Nanobody variants against an ACT domain-containing protein

The target is an ACT domain-containing protein from Dyadobacter: MNTHQLNIIYPHQVNLYKITSTVESVNGARIKYLNFRLTGKDFVGTLVVETSDKSGLKAIIKRMRATKVLASVINIRC

The starting binder is a nanobody, numbered sequentially rather than by an antibody scheme: EVQLVESGGGLVQPGRSLTLSCAASGFTVSSYNMGWYRQAPGKQRELVAAIIREYPLTADSVKGRFTISRDNAKNSIYLQMNSLRPEDTALYYCAKDRYGIQSFFDDYDWDYWGQGTQVTVSS

In silico complex, binder last:
Amino acid sequence: MNTHQLNIIYPHQVNLYKITSTVESVNGARIKYLNFRLTGKDFVGTLVVETSDKSGLKAIIKRMRATKVLASVINIRC
Amino acid sequence: EVQLVESGGGLVQPGRSLTLSCAASGFTVSSYNMGWYRQAPGKQRELVAAIIREYPLTADSVKGRFTISRDNAKNSIYLQMNSLRPEDTALYYCAKDRYGIQSFFDDYDWDYWGQGTQVTVSS
Repeated sequence: MNTHQLNIIYPHQVNLYKITSTVESVNGARIKYLNFRLTGKDFVGTLVVETSDKSGLKAIIKRMRATKVLASVINIRC
Repeated sequence: EVQLVESGGGLVQPGRSLTLSCAASGFTVSSYNMGWYRQAPGKQRELVAAIIREYPLTADSVKGRFTISRDNAKNSIYLQMNSLRPEDTALYYCAKDRYGIQSFFDDYDWDYWGQGTQVTVSS
């Protein structure tokens, strides 16, 4: 079991459901915490996810990249 | 040709401040995500701060003490380091992302790194 804190920036036009569904589409992944604040044109904040193994984070990031609607995802605390 | 040149490091006493500079050439800093990393001897390299698009982010270990900024006219980024502690002693690097601010970014996308500037905080 692995816990990951991600810094997320996404355009305000993107529905939060898009973010949460992308995480939950990865088998064994759960959202433990999220807090996003509108800052200018984007929501900016923190997403904490729990994965069953280390490959789960990579899968989440890969799927977020494939959406092309996210501005950026940072895994600051590897 | 992309170059990143860090400067501003040195030996300082605890509690003092330093400003690190990263002068970029071969690209426009405002078009890319930029970051500061540090590595102390025997430790893994860690992110200190980043500007992702227009949003500054800082690592928890330095939150409230370090501030990242960008000066587009000088094509440079800076790291203002206040209230320095001995544990901040490290080689500090700036980094540039691979794809630019209009693309998705994650921390595997850093593609270019400077040589580093040494910061030593004597106890």

All structures and changes in binding described here are computed predictions, and none has been checked by measurement.

Problem 1. Predict the consequence of the CDR3 mutation D106L for target engagement.

Solution. Probably much weaker engagement, so the starting design remains the incumbent. Binder Asp106 rests against target Ile61 and forms a salt bridge with target Arg65. The variant has no reliable pose, but leucine plausibly fails because it offers that arginine no polar partner.

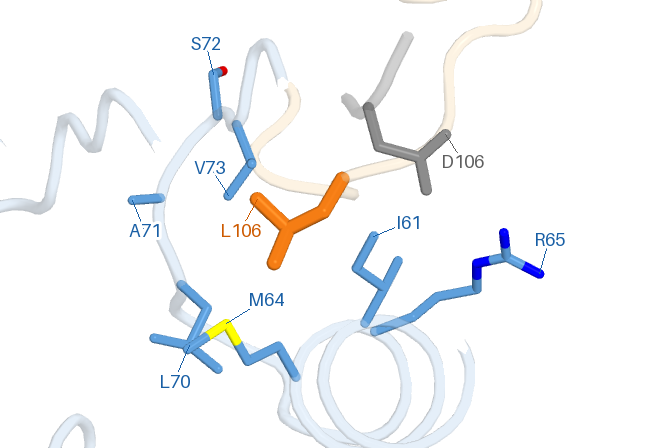
D106L near target Ile61 and Arg65, with the old side chain in gray, the new in orange and target residues in blue. Throughout, dashed lines are the polar contacts of just the one model drawn; the discussion ignores those that don't recur across predictions.

Problem 2. Should I52F, in CDR2, be considered a downgrade from the incumbent?

Solution. Yes, a large predicted downgrade, and it is dropped. Binder Ile52 lies against the target's strand residues Ile9 and Ile74. With phenylalanine the complex cannot be modelled confidently, suggesting that the ring fits this hydrophobic patch poorly.

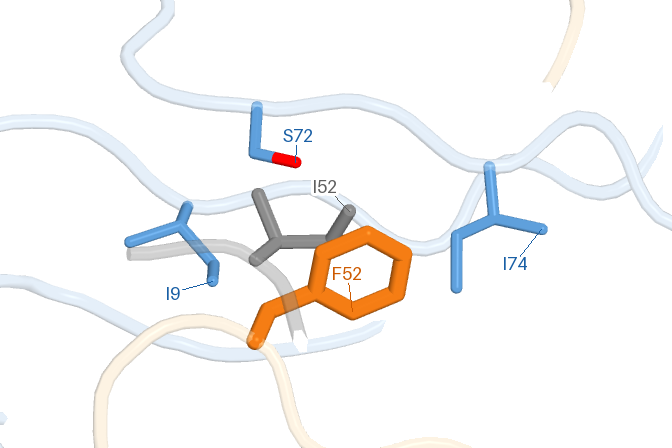
I52F beside target Ile9, Ser72 and Ile74.

Problem 3. Is complex formation favoured or disfavoured by F105S, in CDR3?

Solution. Strongly disfavoured in the prediction, so the incumbent stays. Binder Phe105 covers target Ser72 and Ile74, and its backbone hydrogen-bonds to that of target Val73. Serine could keep the backbone bond, yet no dependable pose emerges, which suggests that the ring's packing matters.

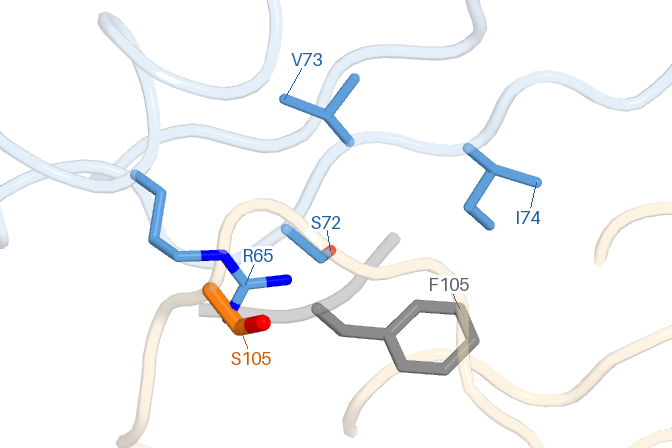
F105S laid onto the earlier pose, near target Ser72, Val73 and Ile74.

Problem 4. Predict how the CDR3 mutations R98L and Y99G together affect engagement.

Solution. Probably much weaker engagement, and neither is kept. Binder Arg98 has no lasting target contact, and binder Tyr99 only grazes target Arg65, so contacts do little to explain why the variant lacks a convincing pose. The pair may help shape the loop.

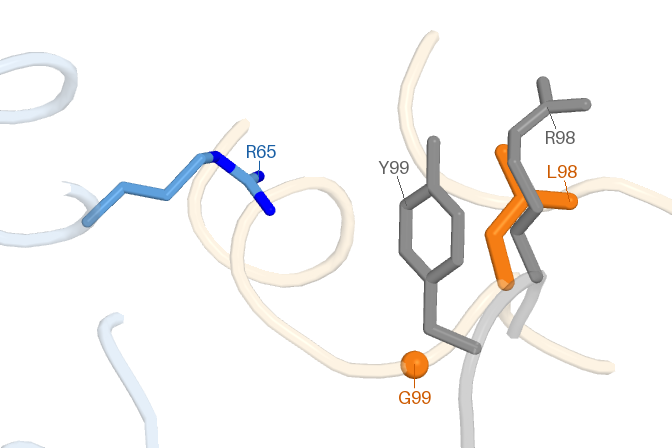
R98L and Y99G laid onto the earlier pose, with target Arg65.

Problem 5. Would the F105P variant be a downgrade from the incumbent?

Solution. Yes, a steep computed downgrade with no trustworthy pose, so binder Phe105 stays. Proline lacks both the aromatic ring that meets target Ser72 and Ile74 and a backbone amide hydrogen. It may therefore spoil the packing and the backbone pairing with target Val73 at once.

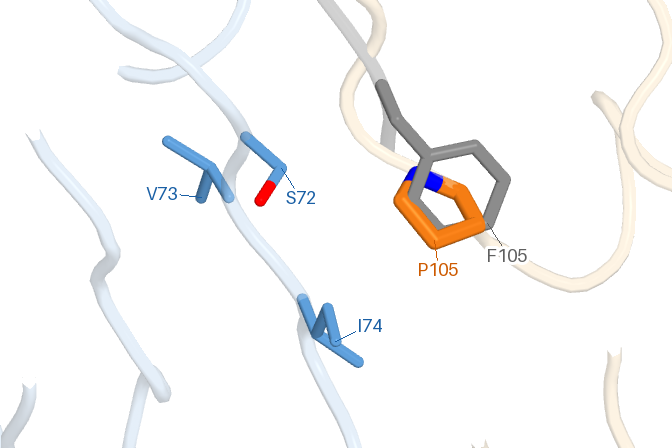
F105P laid onto the earlier pose, beside target Ser72, Val73 and Ile74.

Problem 6. Do S103Y and D106F, both in CDR3, favour or disfavour complex formation?

Solution. They are predicted to disfavour it and are discarded. Binder Ser103 only brushes target Ala71, while binder Asp106 meets target Ile61 and Arg65. The variant's placement is uncertain. Losing a polar partner for the arginine may again hurt, though the tyrosine could contribute.

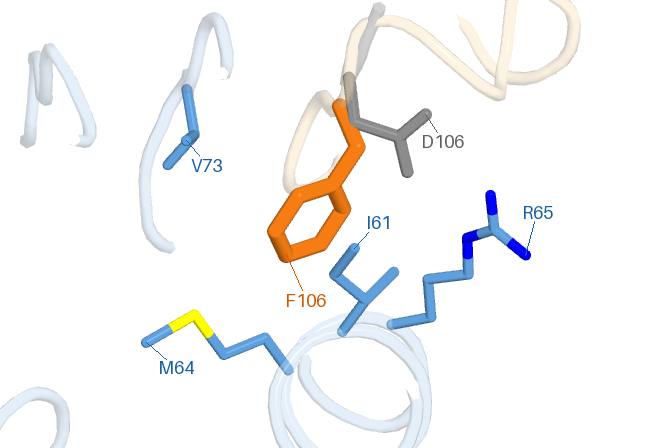
D106F among target Ile61, Met64, Arg65 and Val73.

Problem 7. What is the likely effect on engagement of Y55F with L57Y, in CDR2?

Solution. Probably far weaker engagement, and the incumbent stands. Binder Tyr55 touches target Ile9, Thr39, Asp42 and Val44, hydrogen-bonding to that aspartate and the threonine's backbone. Binder Leu57 sits against target Ile74 and Ile76. With no reliable new pose, the missing hydroxyl at 55 cannot be separated from the added bulk at 57.

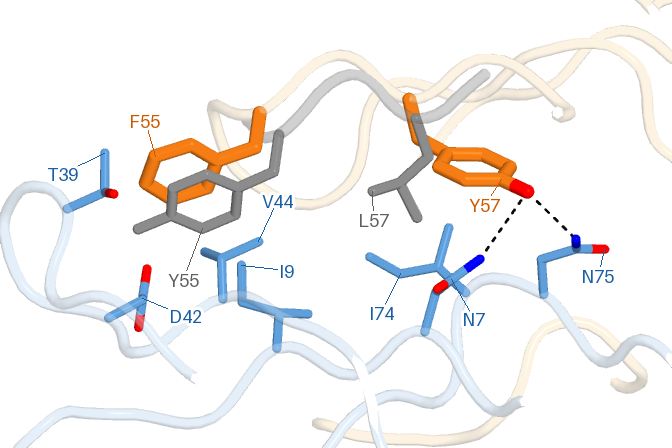
Y55F and L57Y near target Ile9, Thr39, Asp42 and Ile74.

Problem 8. Should Y55R count as a downgrade?

Solution. Yes, a large one by prediction, and it is rejected. Arginine might seem a natural partner for target Asp42, but no credible pose replaces the tyrosine's contacts. A long, charged side chain may sit badly beside the target's hydrophobic Ile9 and Val44.

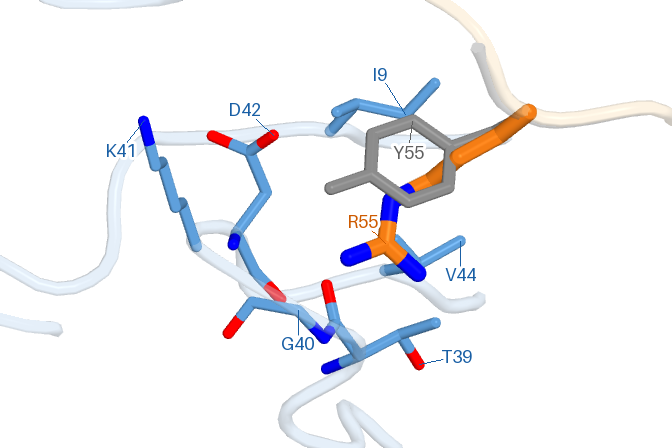
Y55R laid onto the earlier pose, near target Ile9, Asp42 and Val44.

Problem 9. Is complex formation favoured or disfavoured by I52V?

Solution. Strongly disfavoured, as computed, so binder Ile52 remains. Valine is just one carbon smaller, yet the variant cannot be placed with confidence. The patch formed by target Ile9 and Ile74 seems to need a close match in shape.

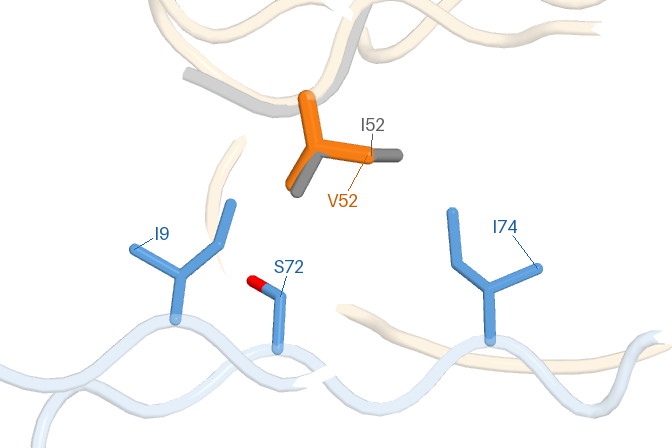
I52V next to target Ile9, Ser72 and Ile74.

Problem 10. Predict the consequence of Y108E, in CDR3, for engagement.

Solution. Probably stronger engagement, and this variant becomes the incumbent. Binder Tyr108 makes no persistent target contact, whereas the glutamate just reaches target Lys58. So light a touch explains little, but extra negative charge may suit a target surface bearing Lys58 and Arg65.

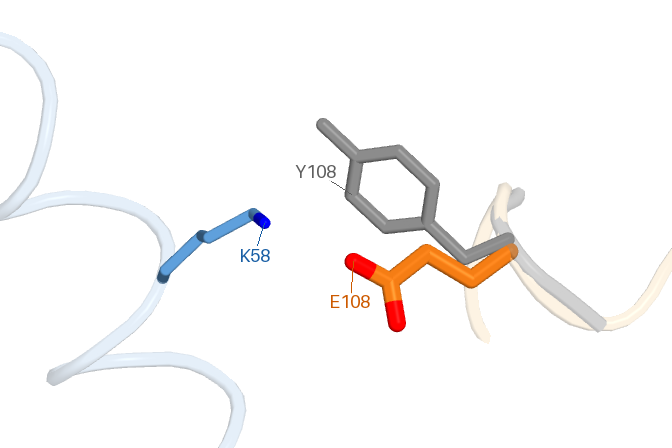
Y108E with target Lys58.

Problem 11. Is a variant adding S103N and D106S a downgrade from the incumbent?

Solution. No, a predicted upgrade, and both mutations are carried forward. Binder residue 103, without a steady contact in the incumbent, now skims target Leu70 and Ala71. Binder Ser106 still meets target Ile61 and holds target Arg65 by a hydrogen bond instead of a salt bridge. Binder Glu108 gains a salt bridge to that arginine, and binder Asp60 meets target Cys78. A small polar residue may suffice at 106 when a neighbour supplies the charge, although this trial isolates neither mutation.

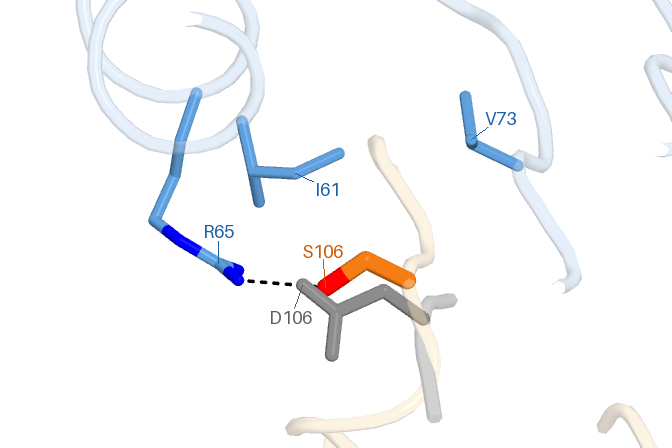
D106S beside target Ile61, Arg65 and Val73.

Problem 12. Do the CDR3 mutations F105Q and D109Q favour or disfavour the complex?

Solution. They are expected to disfavour it greatly, and neither is retained. The binder gives up the ring lying on target Ser72 and Ile74, along with the charge by which its Asp109 pairs with target Arg65. No firm pose results, and either loss could be responsible.

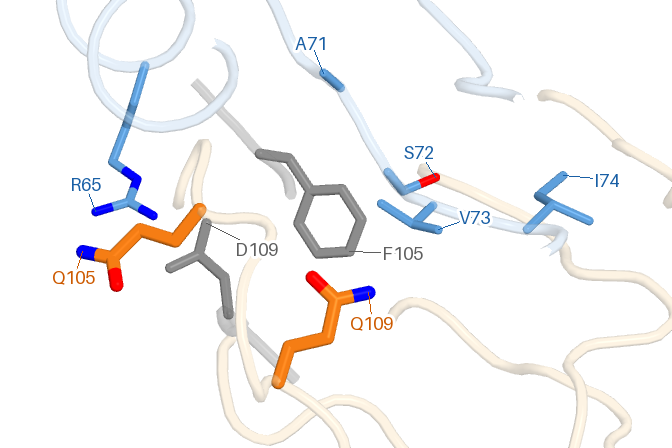
F105Q and D109Q near target Arg65, Ser72 and Ile74.

Problem 13. Predict what T58Y, in CDR2, does to engagement.

Solution. It probably weakens engagement greatly, so the incumbent holds. Binder Thr58 lightly touches target Ile76, while tyrosine finds no stable contact. Two framework contacts also vanish: binder Leu47 with target Ile76, and binder Asp60 with target Cys78. The larger residue may displace this edge of the interface.

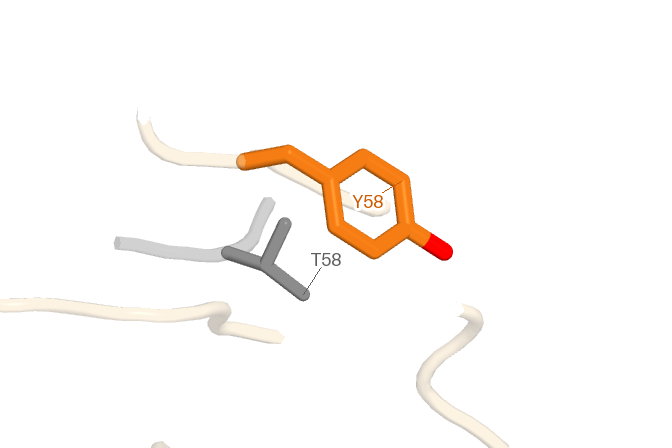
T58Y, with no target residue close enough to be drawn.

Problem 14. Should Y55A in CDR2 combined with F104Y in CDR3 be considered a downgrade?

Solution. Yes, a severe modelled downgrade, and both are dropped. Binder Phe104 nestles against the target's helical Ile61, Met64 and Arg65 and its strand residue Val73. Tyrosine instead lies on target Val69 and Ala71, and binder Ser106 loses target Ile61. Binder Ala55 retains only target Val44. The new hydroxyl may be unwelcome in a largely hydrophobic site, but the two effects are not separated.

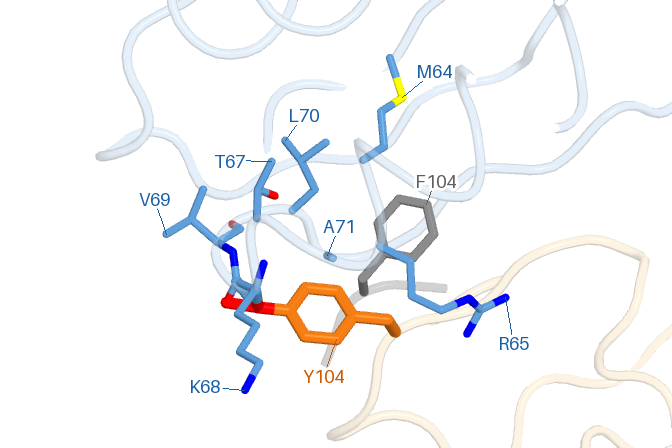
F104Y among target Met64, Arg65, Val69 and Ala71.

Problem 15. Is complex formation favoured or disfavoured by Y55S?

Solution. Favoured, according to the prediction, and the mutation joins the incumbent. Serine gives up the tyrosine's packing and its hydrogen bonds to target Thr39 and Asp42, merely grazing target Val44. Meanwhile, binder Arg53 gains contact with target Pro11, so a smaller residue may let CDR2 settle better. This also casts suspicion on F104Y in the previous trial.

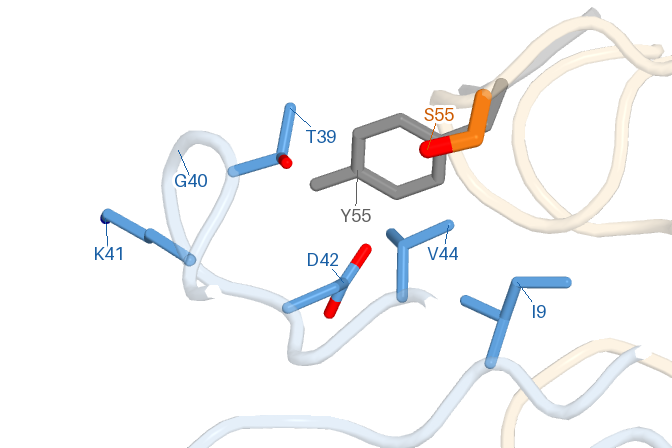
Y55S near target Ile9, Thr39, Asp42 and Val44.

Problem 16. Predict the effect of I52M on engagement.

Solution. Probably much weaker engagement, and the mutation is set aside. Methionine is hydrophobic but yields no reliable pose. Its longer, flexible chain presumably cannot reproduce the fit of branched isoleucine against target Ile9 and Ile74.

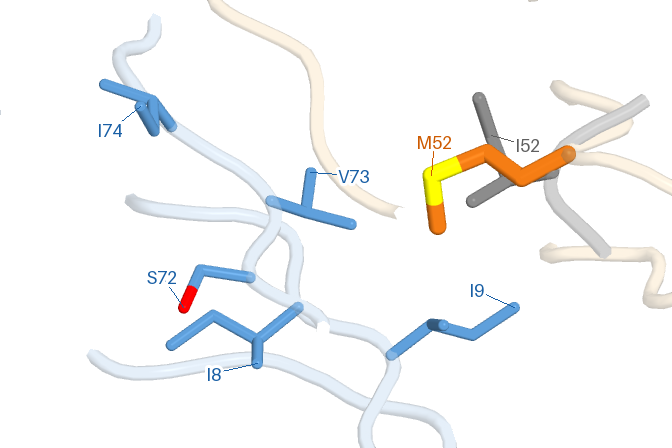
I52M beside target Ile9, Ser72 and Ile74.

Problem 17. Would R53H in CDR2 with N103V in CDR3 be a downgrade?

Solution. Yes, a predicted downgrade, leaving the incumbent unchanged. Binder His53 still touches target Pro11 and Asp42, but a hydrogen bond replaces the arginine's salt bridge to that aspartate. Binder Val103, like the asparagine, only skims target Leu70 and Ala71. Binder Glu54 and Ser55 gain hydrogen bonds to target Asp42, while binder Phe104 loses target Val69. The lost charge pair may outweigh the new bonds, though N103V could share the blame.

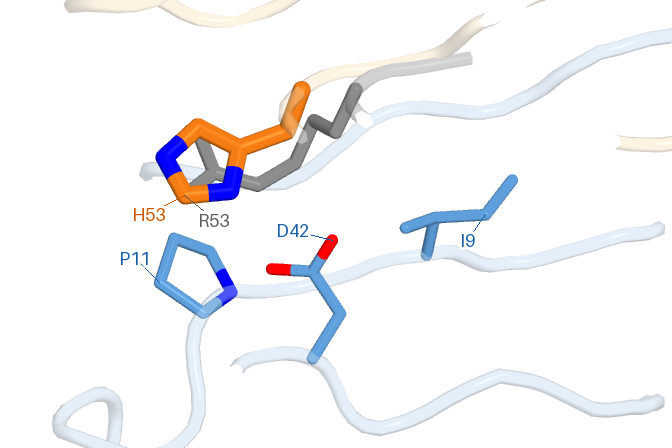
R53H with target Ile9, Pro11 and Asp42.

The best design overall comes from trial 15, carries Y55S, S103N, D106S and Y108E, and is predicted to bind far better than the start: EVQLVESGGGLVQPGRSLTLSCAASGFTVSSYNMGWYRQAPGKQRELVAAIIRESPLTADSVKGRFTISRDNAKNSIYLQMNSLRPEDTALYYCAKDRYGIQNFFSDEDWDYWGQGTQVTVSS

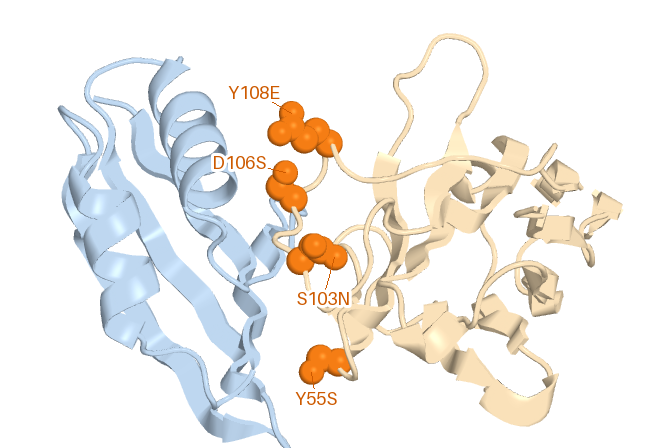
The final complex, with the target in pale blue, the binder in pale orange and side chains that differ from the start as orange spheres.

Against this target, the predictions favour a closely fitted hydrophobic centre. Binder position 52 prefers isoleucine over valine, methionine or phenylalanine for meeting target Ile9 and Ile74. Binder Phe104 lies against the target's helix, and binder Phe105 covers target Ser72 and Ile74 while pairing with the backbone of target Ala71 and Val73. Binder Leu47, Ala59, Asp60 and Asp107 extend the interface along target residues 74 to 78.

Around that centre, the predictions favour complementary charges and small polar residues: binder Glu108, Asp109 and Ser106 around target Arg65, binder Arg53 opposite target Asp42, and serine at binder position 55, even though tyrosine there touches more of the target. In the binder, they argue against hydrophobic residues at 106, arginine at 55, tyrosine at 58 and removal of the ring at 105. Less certainly, since these mutations come only in pairs, they also discourage tyrosine at 57 or 104 and the joint replacement of Arg98 and Tyr99.